Designing a minibinder against a DUF4397 domain-containing protein

The target is a DUF4397 domain-containing protein: MADLTPVSAPIDGGRPDLGAAAVAAAGGGDTAPVGPGLFFYLNNGSGGTVTATFATPGTVKGLDVENATLVVPAGKHGILPLASVFRGANGRAAITYSAVTTVTVAVVQMGT

The starting minibinder is: SSEEDRREILSGFRLFLFALIKQKAGGKMSEDEVRAEVEKHIDVLEKIMKEKGFQASMNKFQDFVNEYQ

Backbone model:
């Protein structure tokens, strides 16, 4: 399990090269900070669909879901806002993956 | 509350779509024009979130993002 560290994206410069900042998804899952302007990025370089699951602790279920998912088809990428609803006991979101082979991920801090 | 959580999620969608649409415009749109376009997408996403839930709105958000790829 890895503690992902945000990379910055300037709001006026558009989207950064997220692929260059991405690191291998950890087989045991990853953690990420949550808050305004933070996003989770997943690039699926594999041949199958990959699902990232975001724990939604029982005391913060304002979205009417038990856990949120980001479903990324083969060869595609996905983005999810890292909102406070995903904050766990240690203050971070917990993310798990259905597979990690050729999957890279990043946390992006956008707009300051 | 669920209303606060929805507002937080929509704020994230708004911020990301602003950056994405501004980048794809390549200077051809003013910030006001970009913001107006973003709000059209946000209206759709909010409606879906209220009617079908967060996961459906998230799926639609991904569709919008993919259109700019």
């Amino acid at each position: 399990m890895a503690d992902l560290t945000p990379v910055s994206a300037p709001i006026d410069g558009g989207r950064p090269d997220l692929g260059a900042a991405a690191v291998a998804a950890a087989g045991g899952g990853d953690t990420a900070p949550v808050g305004p302007g933070l996003f989770f990025y997943l690039n699926n370089g594999s041949g199958g669909t990959v699902t990232a699951t975001f724990a939604t602790p029982g005391t913060v279920k304002g979205l009417d879901v038990e856990n949120a998912t980001l479903v990324v088809p083969a060869g595609k990428h996905g983005i999810l806002p890292l909102a406070s609803v995903f904050r766990g006991a240690n203050g971070r979101a917990a993310i798990t993956y259905s597979a990690v082979t050729t999957v890279t991920v990043a946390v992006v801090q956008m707009g300051t | 509350s669920s209303e606060e959580d929805r507002r937080e999620i929509l704020s994230g969608f708004r911020l990301f779509l602003f950056a994405l649409i501004k980048q794809k415009a390549g200077g051809k749109m003013s910030e006001d024009e970009v913001r107006a376009e973003v709000e059209k997408h946000i209206d759709v996403l909010e409606k879906i979130m209220k009617e079908k839930g967060f996961q459906a709105s998230m799926n639609k958000f991904q569709d919008f993002v993919n259109e700019y790829q």

All structures and binding effects here are model predictions, so experiments might show something different.

What does Q55M, in helix 3 of the binder, do to the starting design? Computed binding goes down sharply. Q55 lies against the target's T69 and hydrogen bonds to its backbone and side chain. Methionine has similar reach but no amide to make those bonds, which may be why the mutant finds no reliable placement. The starting design remains the parent, the running best on which each new edit is made.

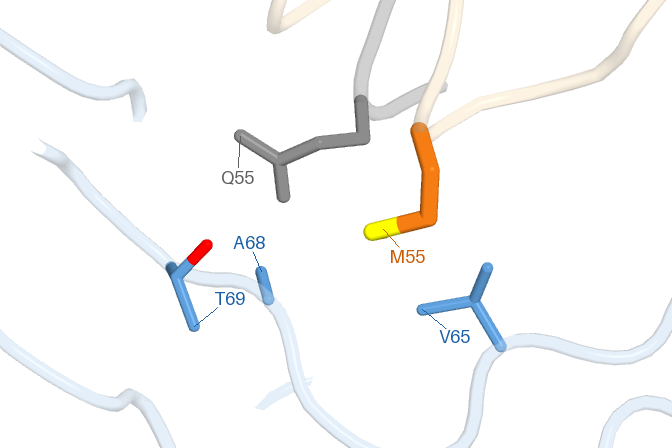
Q55M near target residues V65, A68 and T69, with the old side chain gray, the new one orange and the target's residues blue. The close-ups each come from a single predicted structure, whose polar contacts are dashed; the text counts only contacts that most of the models share.

How does L15F, in binder helix 1, fare? Predicted binding is weaker. L15 rests on the target's M110, but the mutant's position is too uncertain to assign new contacts. Both side chains are hydrophobic, so the ring's bulk or shape is the likelier problem. Leucine stays.

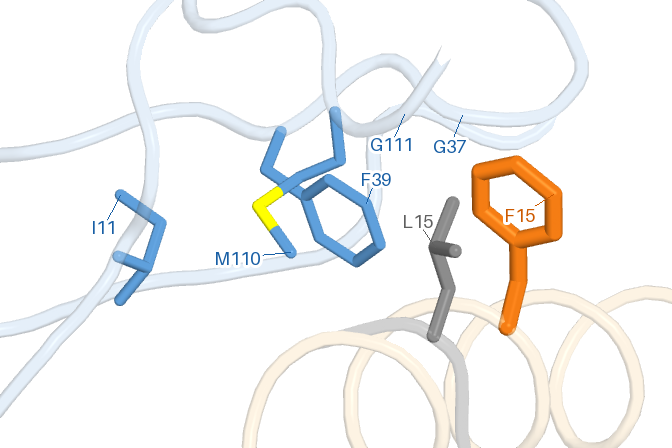
L15F with target residues G37, F39 and M110.

What follows from F13R in the same helix? It is predicted to diminish binding greatly, and is dropped. The binder's F13 sits against target P81, a common pairing of an aromatic face with a proline ring. Flexible, charged arginine is probably a poor substitute, and the mutant has no well-defined bound position.

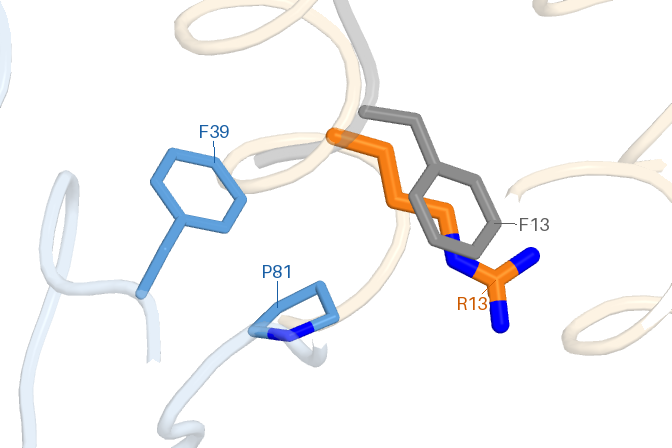
F13R beside target residues F39 and P81.

What if binder position 55 takes valine, in Q55V? The modelled interface deteriorates severely, leaving no dependable complex, and glutamine is retained. Valine differs from methionine in length and branching, but neither can reproduce glutamine's hydrogen bonds to target T69. Their shared result suggests that the polar group matters.

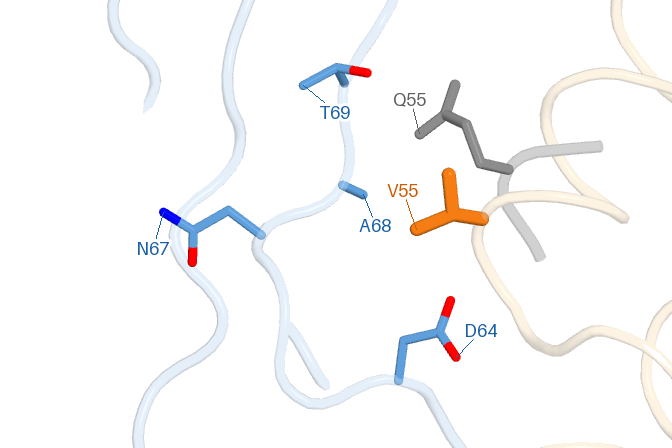
Q55V with target residues N67, A68 and T69.

How does the binder respond to A19G in helix 1? The edit is expected to reduce affinity, so alanine stays. A19 only grazes target M110, and the mutant cannot be placed with confidence. So light a contact explains little, though glycine's flexibility may make the helix less stable.

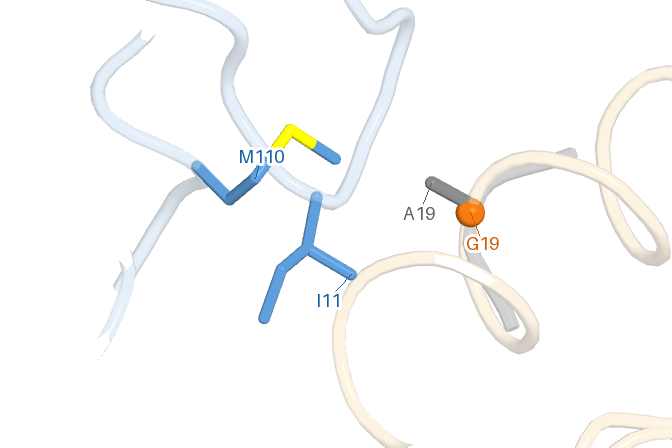
A19G near target residues I11 and M110.

What is the effect of E8L, earlier in helix 1? Predicted binding is much weaker, and the parent is unchanged. The binder's E8 fits against target A83 and S84, hydrogen bonding to the backbone and side chain of S84. Leucine's side chain cannot accept hydrogen bonds, a plausible reason why no convincing complex emerges.

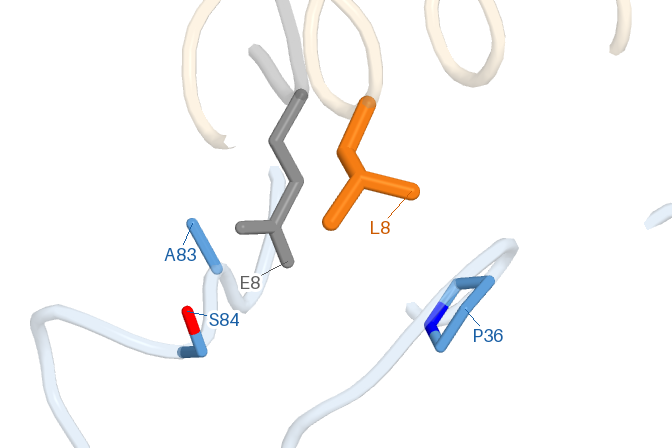
E8L with target residues P36, A83 and S84.

What happens with G12S, a turn further along helix 1? Computed binding goes up sharply, and this mutant becomes the parent. The binder's G12 scarcely reaches target F39 and P81, whereas serine packs against F39 and hydrogen bonds to the backbone of target G37. A small polar side chain seems to fill unused space while satisfying a backbone group. Elsewhere, binder E8 gains contact with target P36, binder S2 leaves target G62, and binder D5 and F54 leave target L63, so those earlier contacts appear dispensable.

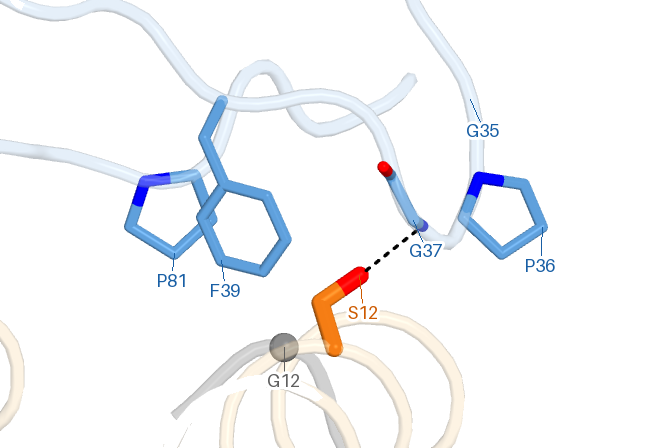
G12S among target residues P36, G37, F39 and P81.

How does V65L, in binder helix 3, compare with this new parent? Its predicted binding is weaker, and valine is kept. Either side chain meets target I79. The mutant even adds contacts, from binder F16, Q23 and F54 to target L18, R15 and L63 respectively. These do not explain the decline, and they show that added contact need not mean a better design.

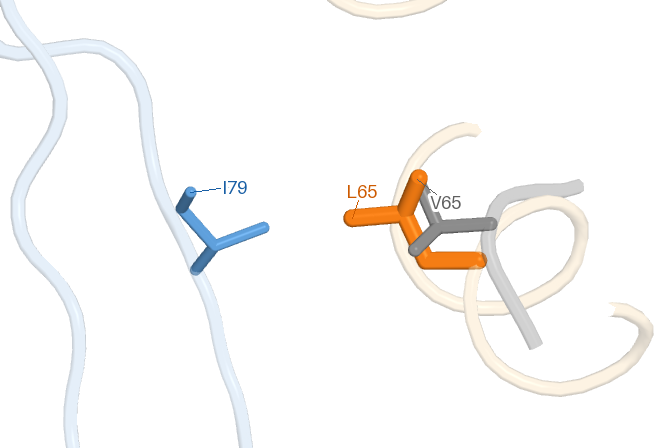
V65L beside target residue I79.

What does F54N do in helix 3? It is expected to reduce affinity greatly, and is discarded. In the parent, binder F54 lies against the target's nonpolar V65, A68 and F86. Smaller, polar asparagine probably cannot cover that patch, and the mutant has no trustworthy docking position.

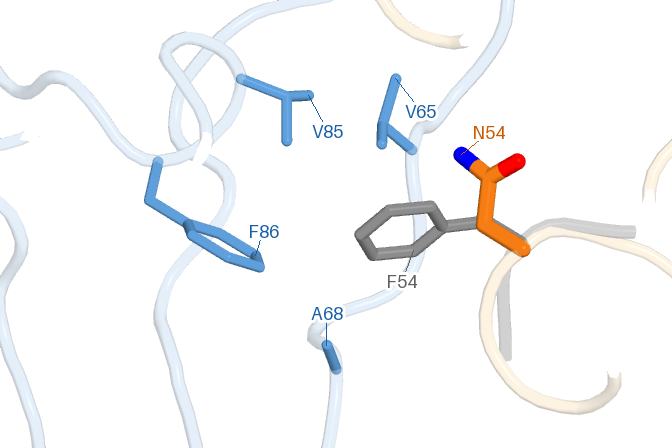
F54N with target residues V65, A68, V85 and F86.

How does F16I, in helix 1, turn out? Computed binding goes down steeply, so the parent stands. The binder's F16 spans target F39, I79 and M110, while the mutant's placement is unresolved. Hydrophobicity alone seems insufficient: isoleucine lacks the flat ring and branches close to the backbone, which may fit poorly here.

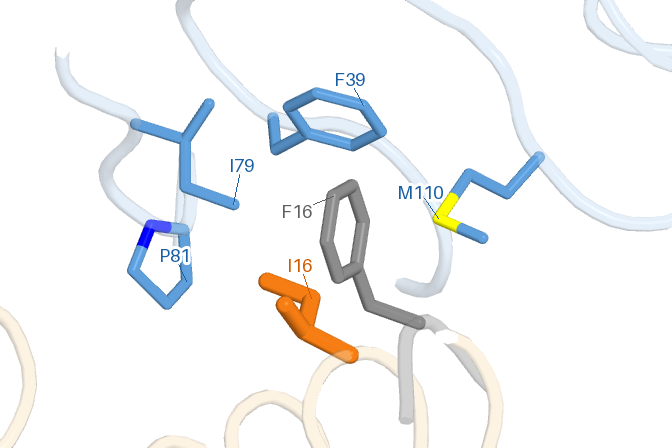
F16I among target residues F39, I79, P81 and M110.

What comes of F61L in helix 3? The modelled interface deteriorates badly, and phenylalanine stays. Binder F61 leans on target P81, but with leucine no reliable arrangement is found. As at binder position 13, an aromatic face may suit this proline, and even a hydrophobic replacement falls short.

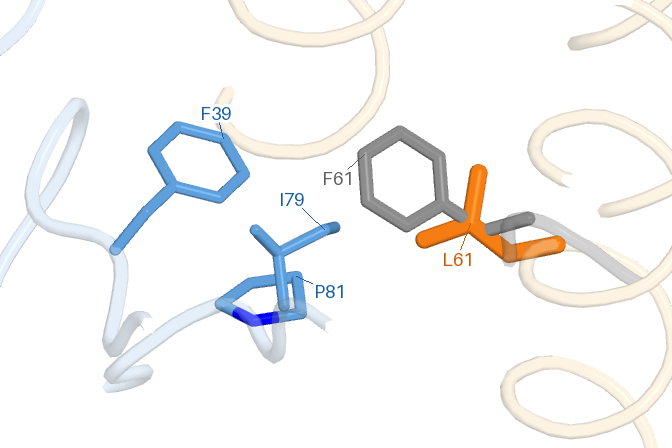
F61L with target residues F39, I79 and P81.

What about Q69R, at the binder's C-terminus? It is predicted to diminish binding and is left out. Glutamine brushes target H77, whereas arginine brushes target R15, and binder Q62 gains a hydrogen bond to the H77 backbone. Bringing positive charges together may carry a cost, but such faint contacts leave the cause uncertain.

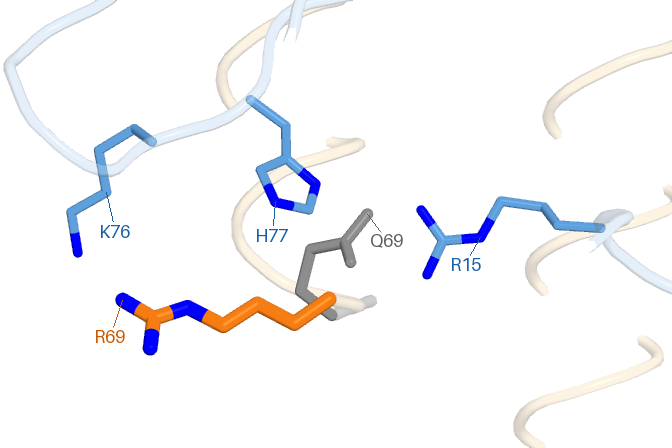
Q69R near target residues R15, K76 and H77.

How does D5M, near the start of helix 1, affect the design? Computed binding goes down, and aspartate remains. Binder D5 touches target V85 in the parent. Methionine keeps that contact and also reaches target V60, while binder E8 loses target P36. The extra nonpolar contact may not make up for that shift or for the loss of aspartate.

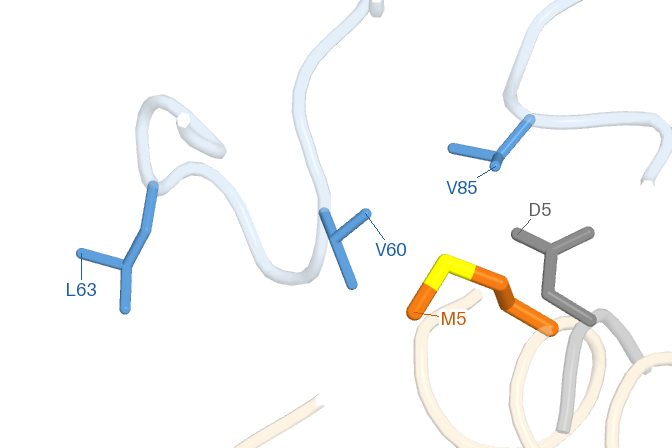
D5M with target residues V60, L63 and V85.

What results from Q62R in helix 3? Predicted binding is far weaker, so the edit is set aside. Binder Q62 lies over target G78 and hydrogen bonds to the backbone of target I79. Arginine gives up these interactions and merely skims target L70 and V71. Glutamine's length and amide probably match this strand in a way the longer, charged side chain cannot.

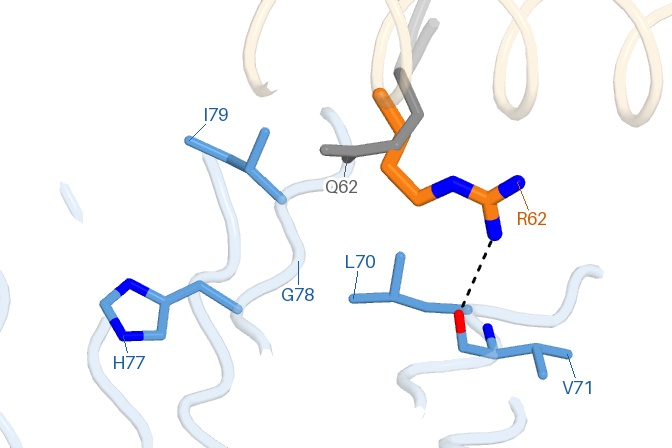
Q62R with target residues L70, V71, G78 and I79.

What if binder position 16 takes alanine, in F16A? The edit is expected to reduce affinity, though less than F16I, and is not kept. Alanine still touches target F39 but loses I79 and M110. Binder S12 loses its hydrogen bond to target G37, and binder E8 and I9 part from target P36 and A83. In return, binder S12 and F61 meet target P81 and I79 respectively, and binder Q55 gains a hydrogen bond to target T69. Perhaps a small side chain lets the interface resettle where branched isoleucine does not, although neither replaces the ring.

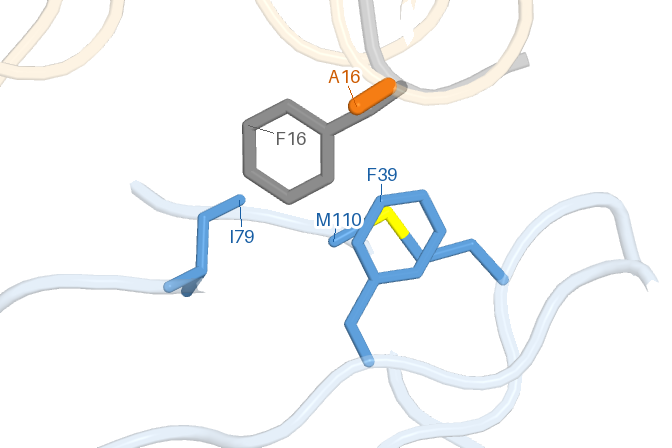
F16A among target residues F39, I79 and M110.

How does M58F, in helix 3, fare? It is predicted to boost binding, and G12S/M58F becomes the parent. Binder M58 contacts target L80 and P81. Phenylalanine holds on to these and extends to target A68 and F86, so its broad, rigid ring probably fills this hydrophobic patch more completely.

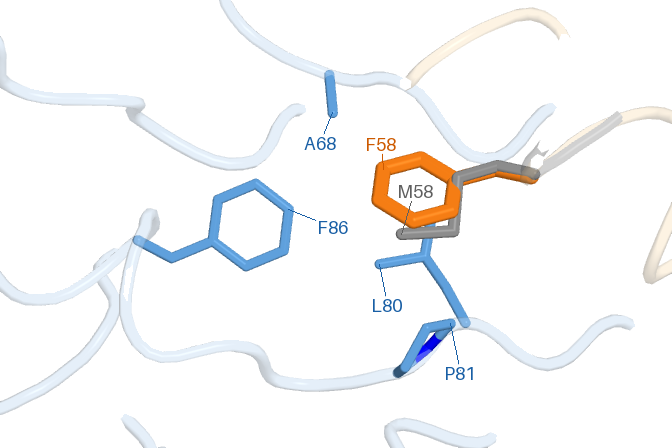
M58F among target residues A68, L80, P81 and F86.

What does D5E, in helix 1, do to this parent? Computed binding goes down sharply, and the edit is rejected. Glutamate keeps the charge of binder D5 and its contact with target V85, so the contacts do not explain the result. Since methionine is also longer than aspartate, a preference for a short side chain is possible.

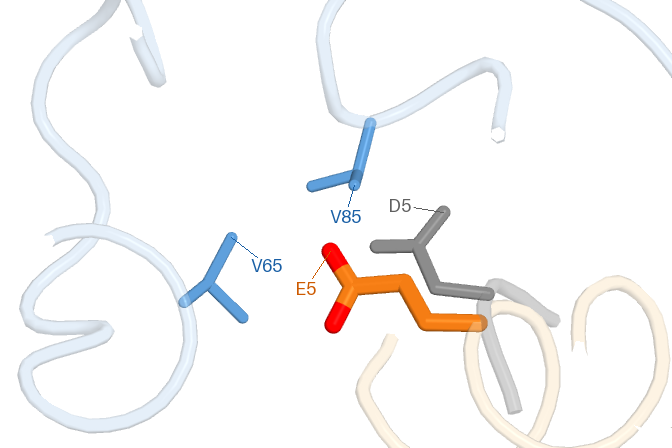
D5E near target residues V65 and V85.

The best design overall is G12S/M58F, with a confidently modelled interface and much stronger predicted binding than the start: SSEEDRREILSSFRLFLFALIKQKAGGKMSEDEVRAEVEKHIDVLEKIMKEKGFQASFNKFQDFVNEYQ

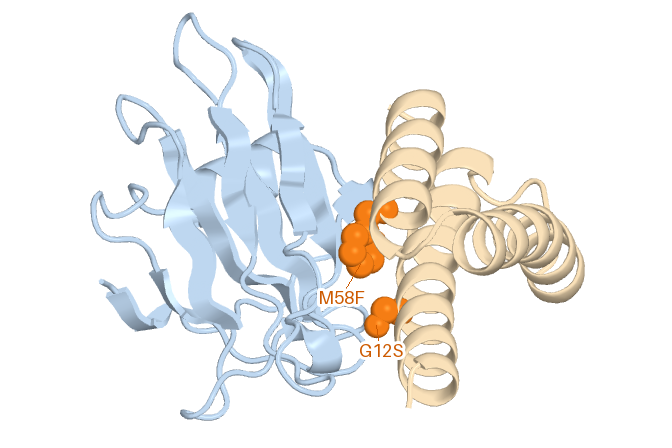
The whole final complex, with the target pale blue, the binder pale orange and the side chains changed by G12S/M58F as orange spheres.

The predictions favor a binder whose helices 1 and 3 present aromatic rings to the target's nonpolar surface around F39, I79, L80, P81 and F86. Phenylalanine is preferred over the alternatives tried at binder positions 13, 16, 58 and 61. The same holds at 54, though that position is tested only before M58F and is not among the final design's main contacts.

Around this core, the predictions favor polar side chains that reach the target's backbone: binder E8 to target S84, a small serine at binder position 12 to target G37, and binder Q55 and Q62 to target T69 and I79. They argue against making binder E8 or Q55 hydrophobic, shrinking the aromatic side chains, or placing arginine at 13, 62 or 69. They also favor leaving binder D5, L15, A19 and V65 as they are, since even conservative edits can weaken predicted binding.